The target is a chorismate mutase from Gemmatimonadota, with the sequence: MPEEEGEGAGDARRRLDDLRERIETLDDELIRLMGARREAVLEVGRLKRDLGLPVMDPAREARVVRRAAERARSQGVDEEMTRDVIWRIIASARETQEGERGWGPPDYPSRDTGSEDG

The starting binder is a nanobody of 123 residues: QVQLQESGGGLVQAGSSLRLACAATGSIFRIEYMGWYRQAPGKQRGMVAIINYGGSTYYADSVKGRFTISRDNAKNTVYLQMNSLKPEDTATYYCHAVVGSPDPNSDDVTEYWGQGTQVTVSS

Backbone model:
């Protein structure tokens, strides 16, 4: 019986390790998707500047957050957590656009970037 | 229908403080964003500060560290504390609210603007 008990504990340990690796892979995909989203938002901002449209669009941002909340509700994901996460992602994209003005050298020209909330 | 009522504007000397308030009344399900924009003569209306339902804030660079936006969700009211006022802060300040549809399956919103309150900062 020791082989079965040792095998059982080793199987549980292997399952735990596999699940931890799975979580890490999922986290990597989350980061990749955040990066892809950021690239799209920056391109939208450039187009807004070309069209003379305002960079700040709270109504559009609100629609993005409300859509995400609806999707979270339909998927059984915590709705209020989702609102907070999406708002933070949107705010980060805005800070990056302004940060290029404040992060680069004092004489570094601002790239045409903008914020799109979805 | 939602109505926005602003208060707190005035004429002050540079270095002074003012506190603006904007109360939203009417048929309100959820105000997703409230905030302040300003427009000086000959300039376009620009964002000053916004705050979402959960309290996350965003400020124009020109007012960071001097202005503070806060929100009282129970009163549907937003406040703008303006410290260390400068002549370039002279403008009409407009309250803005983005109100969500009561339909939880809709992402629709409606925007409302106040009539504006004058802030004048003399040298």
């Amino acid at each position: 019986m020791p082989e079965e008990e040792g095998e059982g504990a080793g199987d549980a340990r292997r399952r735990l390790d596999d699940l931890r690796e799975r979580i890490e892979t999922l986290d990597d995909e989350l980061i990749r998707l955040m990066g892809a989203r950021r690239e799209a938002v920056l391109e939208v901002g450039r187009l807004k500047r070309d069209l003379g449209l305002p960079v700040m669009d709270p109504a559009r941002e609100a629609r993005v957050v409300r859509r995400a909340a609806e999707r979270a509700r339909s998927q059984g994901v915590d709705e209020e957590m989702t609102r907070d996460v999406i708002w933070r992602i949107i705010a980060s994209a805005r800070e990056t656009q302004e940060g290029e003005r404040g992060w680069g050298p004092p004489d570094y020209p601002s790239r045409d970037t903008g914020s799109e909330d979805g | 229908q939602v109505q926005l009522q602003e208060s707190g504007g005035g004429l002050v000397q540079a270095g002074s403080s003012l506190r603006l308030a904007c109360a939203a009344t009417g048929s309100i399900f959820r105000i997703e964003y409230m905030g302040w924009y300003r427009q000086a003569p000959g300039k376009q209306r620009g964002m000053v500060a916004i705050i979402n339902y959960g309290g996350s804030t965003y400020y124009a660079d020109s007012v960071k560290g001097r202005f503070t936006i806060s929100r009282d969700n129970a009163k549907n009211t937003v406040y703008l504390q303006m410290n260390s006022l400068k002549p370039e802060d002279t403008a009409t300040y407009y309250c803005h609210a983005v109100v969500g549809s009561p339909d939880p399956n809709s992402d629709d919103v409606t925007e409302y603007w106040g009539q504006g309150t004058q802030v004048t900062v003399s040298s």

The site is largely helical. It combines nonpolar target residues, including Met56, Pro58, Ala62 and Trp87, with charged ones such as Glu61, Arg66, Arg83 and Arg94. Of the nanobody's three binding loops, CDR1 lies near target Ala62, CDR2 covers Trp87 and Arg94, and CDR3 offers several backbone hydrogen bonds to Arg66. Numbering is sequential along each chain and follows no antibody scheme. All structures and changes in binding described here are computed, not measured. Each candidate is made from the running best, initially the starting design, and compared with it.

The first candidate combines E32L, T57I and N105H. Binder Glu32 rests against target Ala62 and forms a salt bridge with Arg66, whereas Thr57 only grazes target Trp87, and Asn105 target Glu70 and Arg73. The combination is predicted to be deleterious. No reliable binding pose emerges; losing the salt bridge is a plausible cause, but the three effects cannot be separated.

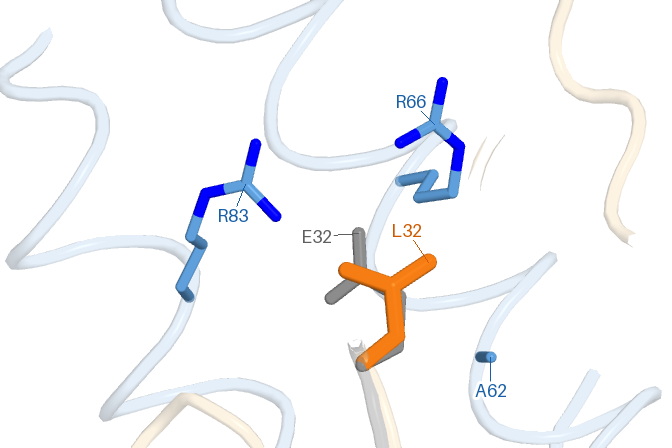
E32L laid onto the earlier pose, with the old side chain in gray, the new one in orange, and target Ala62, Arg66 and Arg83 in blue. Only one of the repeated predictions is pictured each time, with dashes for its possible hydrogen bonds; a bond that most other predictions lack is treated as absent in the text.

Next come Y33D, S56T and D103Y. Binder Tyr33 lies against target Pro58, Glu61, Ala62 and Trp87, Ser56 hydrogen-bonds to that tryptophan, and the Asp103 backbone bonds to target Arg66. The predicted effect is strongly deleterious. The nanobody cannot be placed with confidence, and a new carboxylate beside target Glu61 may be part of the reason.

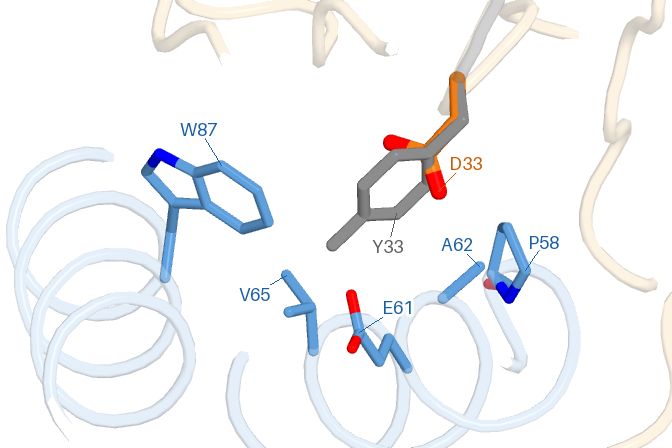
Y33D laid onto the earlier pose, with target Pro58, Glu61, Ala62, Val65 and Trp87.

Y33H alone puts a smaller ring in place of the tyrosine that spans target Pro58 and Trp87. This replacement is predicted to be neutral and is not retained. In a shifted pose, histidine keeps both contacts and hydrogen-bonds to target Glu61, while binder Glu32 and Tyr53 reach the tryptophan, perhaps compensating for the lost bulk.

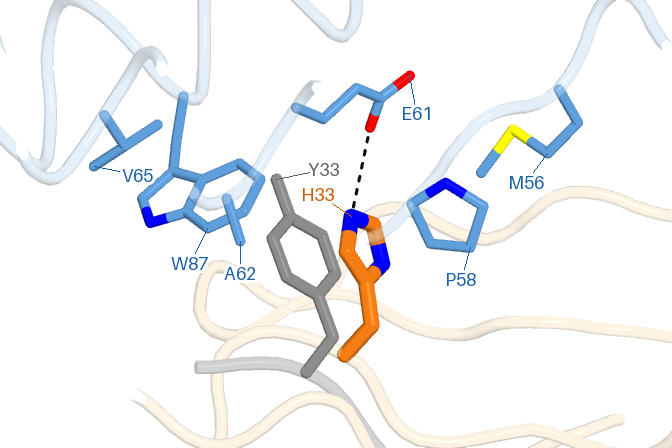
Y33H among target Met56, Pro58, Glu61, Ala62, Val65 and Trp87.

S56T adds a methyl group to the CDR2 serine that touches and hydrogen-bonds to target Trp87. The prediction is neutral, leaving the running best unchanged. Threonine makes no persistent target contact, which suggests that the serine's hydrogen bond contributes little.

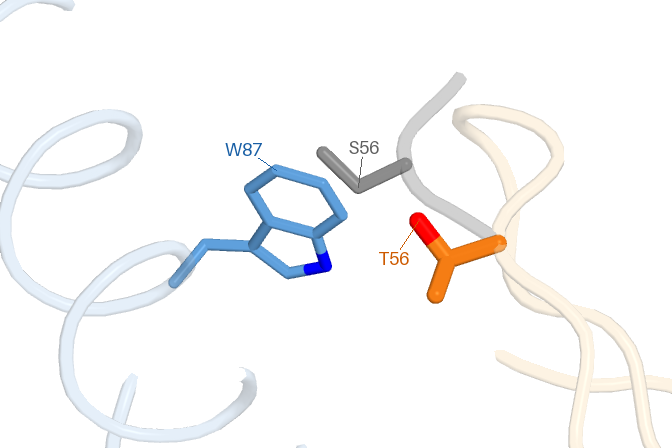
S56T beside target Trp87.

Y58F removes the hydroxyl from a CDR2 tyrosine that contacts target Met56 and Arg94 and hydrogen-bonds to Glu98. Its modelled effect is neutral, and it is set aside. The pose shifts so that phenylalanine lies against target Arg94 and Glu98, and the hydroxyl appears dispensable.

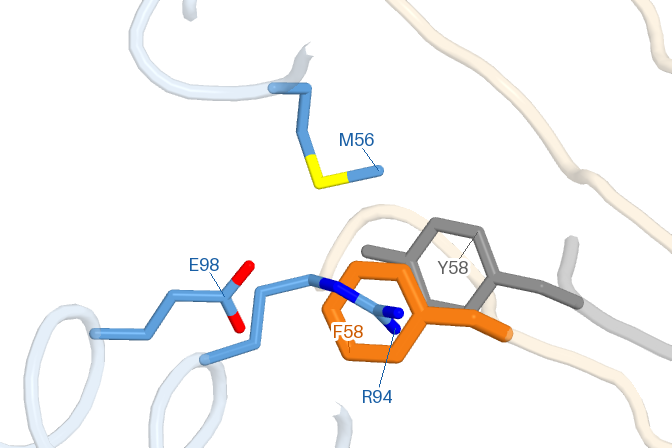
Y58F with target Met56, Arg94 and Glu98.

In CDR3, D108P replaces an aspartate whose backbone hydrogen-bonds to target Arg66. Proline here is predicted to be deleterious. The resulting pose is uncertain, but proline restricts backbone geometry and lacks an amide hydrogen, so it may disturb the loop's shape around the arginine.

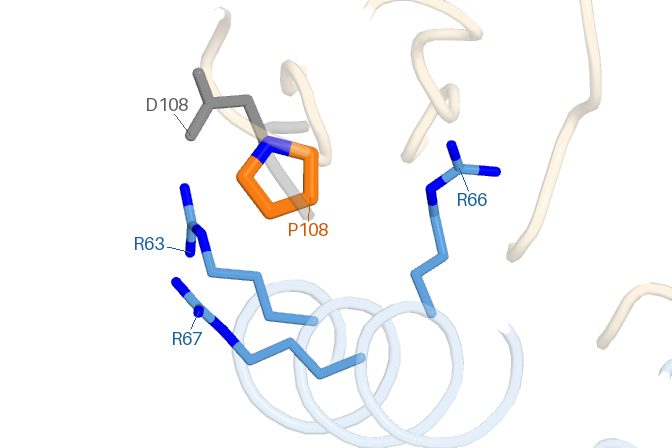
D108P near target Arg63, Arg66 and Arg67.

D108G removes the side chain of the same aspartate, whose link to target Arg66 runs through the main chain. This candidate is predicted to be neutral and is not carried forward. Glycine preserves the hydrogen bond. Together with the proline result, this implies that backbone conformation matters more here than the carboxylate.

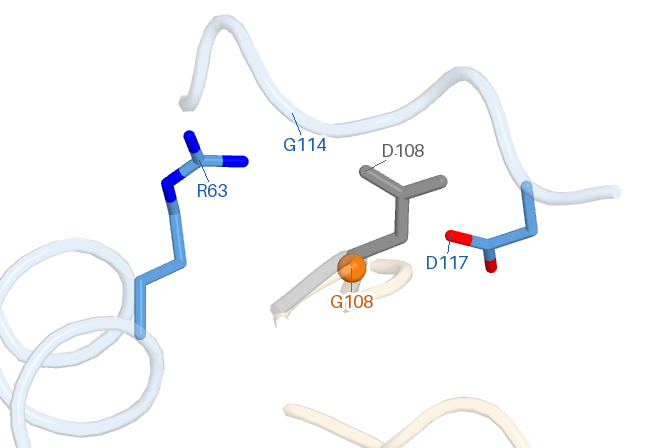
D108G with target Arg63, Gly114 and Asp117, the old binder laid onto the new pose.

Another candidate joins R30G, G100A and S106D. Binder Arg30 sits near the like charge of target Arg83, while Gly100 brushes target Arg66 and the backbone of binder Ser106 hydrogen-bonds to it. Together the replacements are predicted to be deleterious. Without a dependable pose, the contacts cannot explain why.

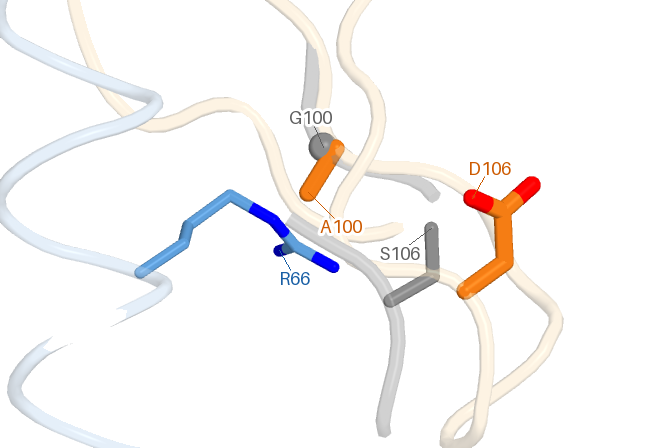
S106D and G100A laid onto the earlier pose, beside target Arg66.

N52S, S56I and Y58S all fall in CDR2. Binder Asn52 and Ser56 contact target Trp87, and binder Tyr58 reaches target Met56, Arg94 and Glu98. The set is predicted to be beneficial and becomes the running best. In a shifted pose, Ser52 still touches the tryptophan, Ile56 lies against target Trp87 and Arg88, and Ser58 hydrogen-bonds to target Arg94. Isoleucine plausibly suits the broad indole surface and the smaller serines may ease the fit, although this candidate isolates none of the three.

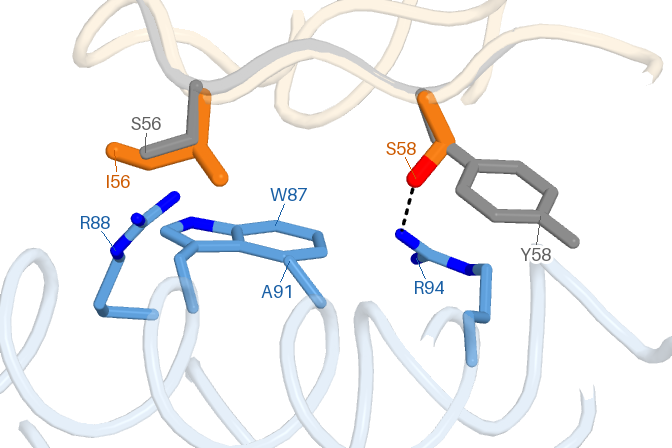
Y58S and S56I with target Trp87, Arg88, Ala91 and Arg94, the old binder laid onto the new pose.

On this background, P104Y replaces a CDR3 proline whose backbone hydrogen-bonds to target Arg73. The computed effect is deleterious. Tyrosine only skims target Glu70 and Arg73, and the pose moves, gaining some contacts but losing others in CDR1. The proline may help to hold CDR3 in a suitable conformation.

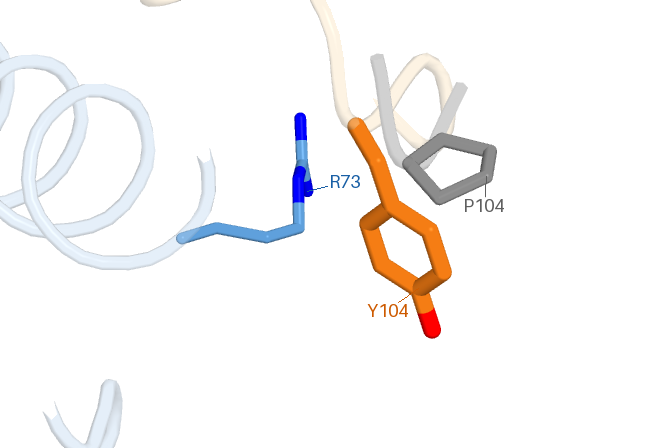
P104Y near target Arg73, the old binder laid onto the new pose.

S52D introduces a negative charge where binder Ser52 meets target Trp87. It is predicted to be deleterious. Aspartate keeps the contact, so the contacts alone offer no explanation; a larger, charged group may be costly to accommodate against the ring.

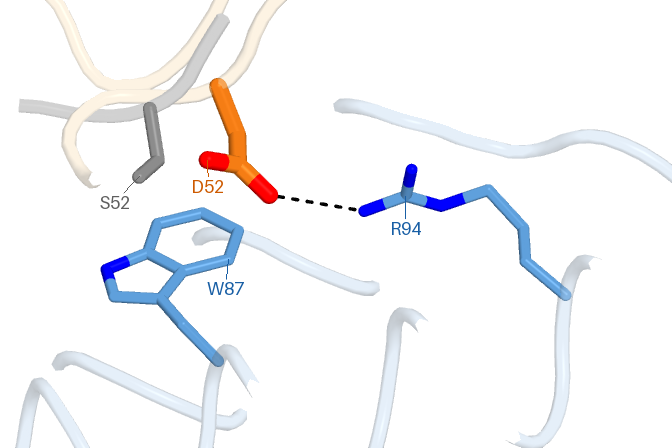
S52D with target Trp87 and Arg94.

R30E, E32W and P104Q are then made together. In the running best, binder Arg30 touches target Arg83 and pairs with Glu80, binder Glu32 forms salt bridges with target Arg66 and Arg83, and the Pro104 backbone bonds to target Arg73. A strongly deleterious effect is predicted. No trustworthy pose is obtained. Disrupted charge pairing in CDR1 could contribute, as could the bulky tryptophan or the loss of proline.

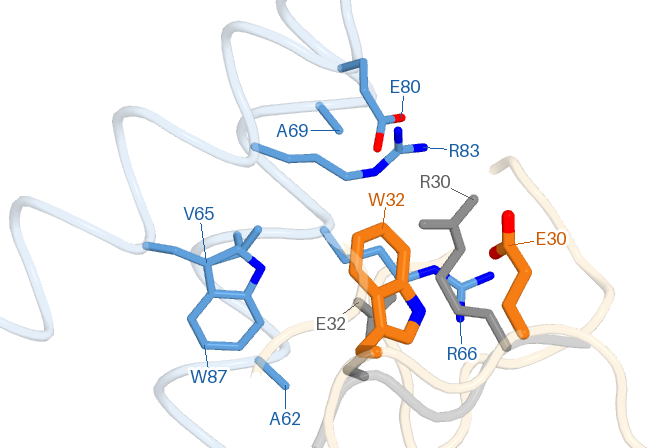
E32W and R30E among target residues including Ala62, Arg66, Glu80, Arg83 and Trp87.

D103I, D107G and D108I remove three negative charges from CDR3. The Asp103 backbone bonds to target Arg66, Asp107 rests on target Arg63, and Asp108 now has only a marginal contact with Arg66. This candidate is predicted to be deleterious. Its pose is unresolved, though a less acidic loop may be a poorer match for this arginine-rich surface.

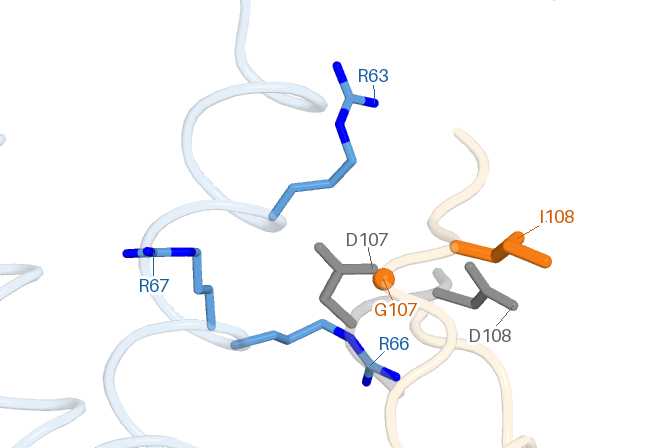
D107G and D108I near target Arg63, Arg66 and Arg67.

S52N restores the original asparagine in place of the serine touching target Trp87. The reversion is predicted to be deleterious. Asparagine still meets the ring, but the pose shifts and binder Tyr33 loses its hydrogen bonds to target Glu61 and Arg94. Serine is thus favored over both asparagine and aspartate in this background, probably because it is smaller.

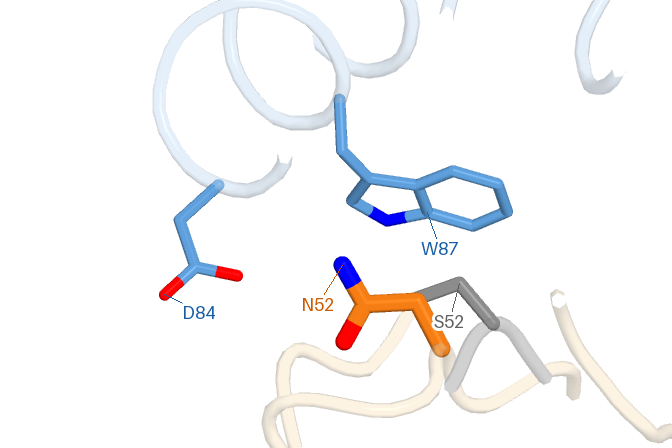
S52N beside target Asp84 and Trp87.

S58G removes the binder side chain that touches and hydrogen-bonds to target Arg94. The prediction is deleterious, so serine stays. Glycine has no lasting target contact, whereas tyrosine, phenylalanine and serine all reach Arg94, suggesting that some contact with this arginine is useful.

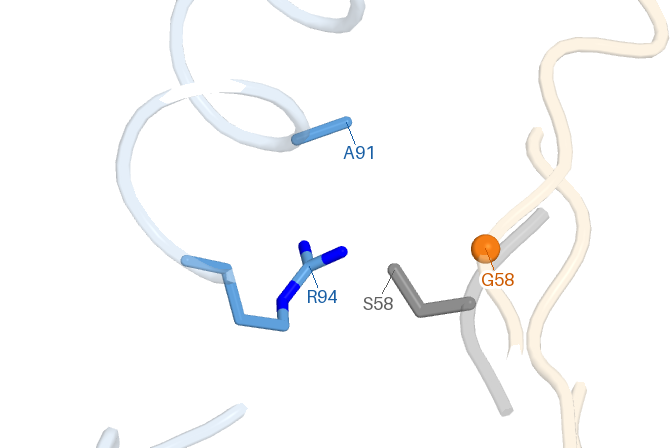
S58G with target Ala91 and Arg94.

Y33V places a short, branched side chain where binder Tyr33 contacts target Pro58, Glu61 and Trp87 and hydrogen-bonds to Glu61 and Arg94. Predicted to be beneficial, it joins the running best. Valine retains only the Trp87 contact, so added contacts do not explain the gain. A compact nonpolar group may fit beside the tryptophan with less crowding than a ring.

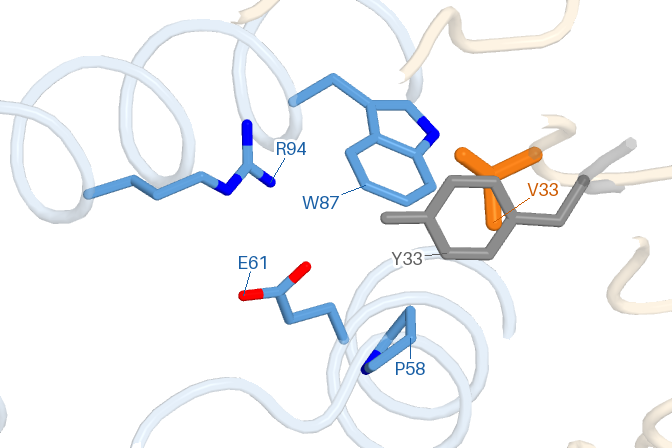
Y33V among target Pro58, Glu61, Trp87 and Arg94.

G100E adds an acidic side chain at a CDR3 glycine that scarcely reaches target Arg66. The replacement is predicted to be beneficial and is kept. Glu100 lies along target Arg66 and forms salt bridges with both it and Arg83. Binder Glu32 leaves Arg66 and hydrogen-bonds to target Trp87, while binder Pro104 loses its bond to target Arg73. Charge pairing with the two arginines probably outweighs these losses.

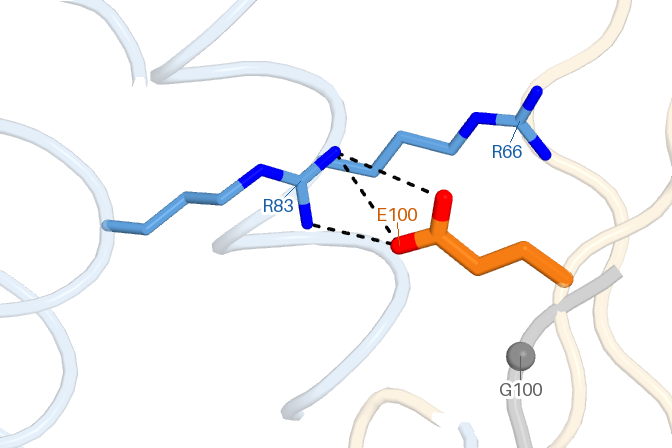
G100E with target Arg66 and Arg83.

The best design overall carries Y33V, N52S, S56I, Y58S and G100E: QVQLQESGGGLVQAGSSLRLACAATGSIFRIEVMGWYRQAPGKQRGMVAIISYGGITSYADSVKGRFTISRDNAKNTVYLQMNSLKPEDTATYYCHAVVESPDPNSDDVTEYWGQGTQVTVSS

Together these replacements are predicted to be strongly beneficial relative to the starting design, and the interface is modelled with confidence.

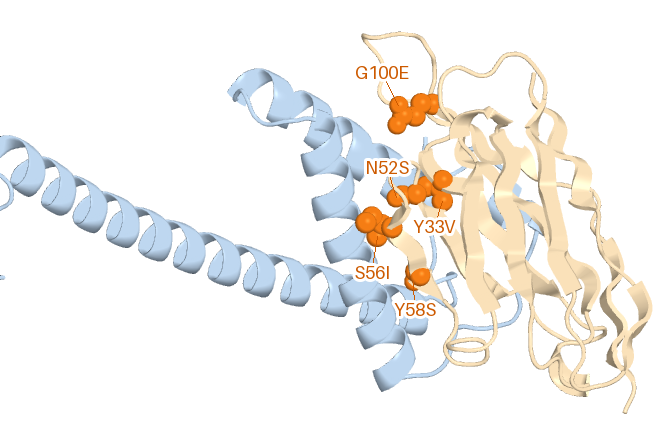
The final complex, with the target in pale blue, the binder in pale orange and the side chains that differ from the start as orange spheres.

The predictions favor a binder that surrounds target Trp87 with compact or aliphatic side chains: valine at position 33, serine at 52 and isoleucine at 56, although the isoleucine is never tested alone. They also favor a side chain at binder position 58 that reaches target Arg94, as serine does. Target Arg66 and Arg83 are best served by acidic partners, with binder Glu100 bridging both and Glu32 pairing with Arg83. CDR3 further holds Arg66 through the backbone at positions 101, 103, 106 and 108, so its shape appears worth preserving.

The single replacements to avoid, by these predictions, are aspartate or a return to asparagine at binder position 52, glycine at 58, tyrosine at 104 and proline at 108. Removing the charge of Glu32, stripping several aspartates from CDR3 and placing aspartate at 33 also appear unfavorable, though that evidence comes only from combined replacements.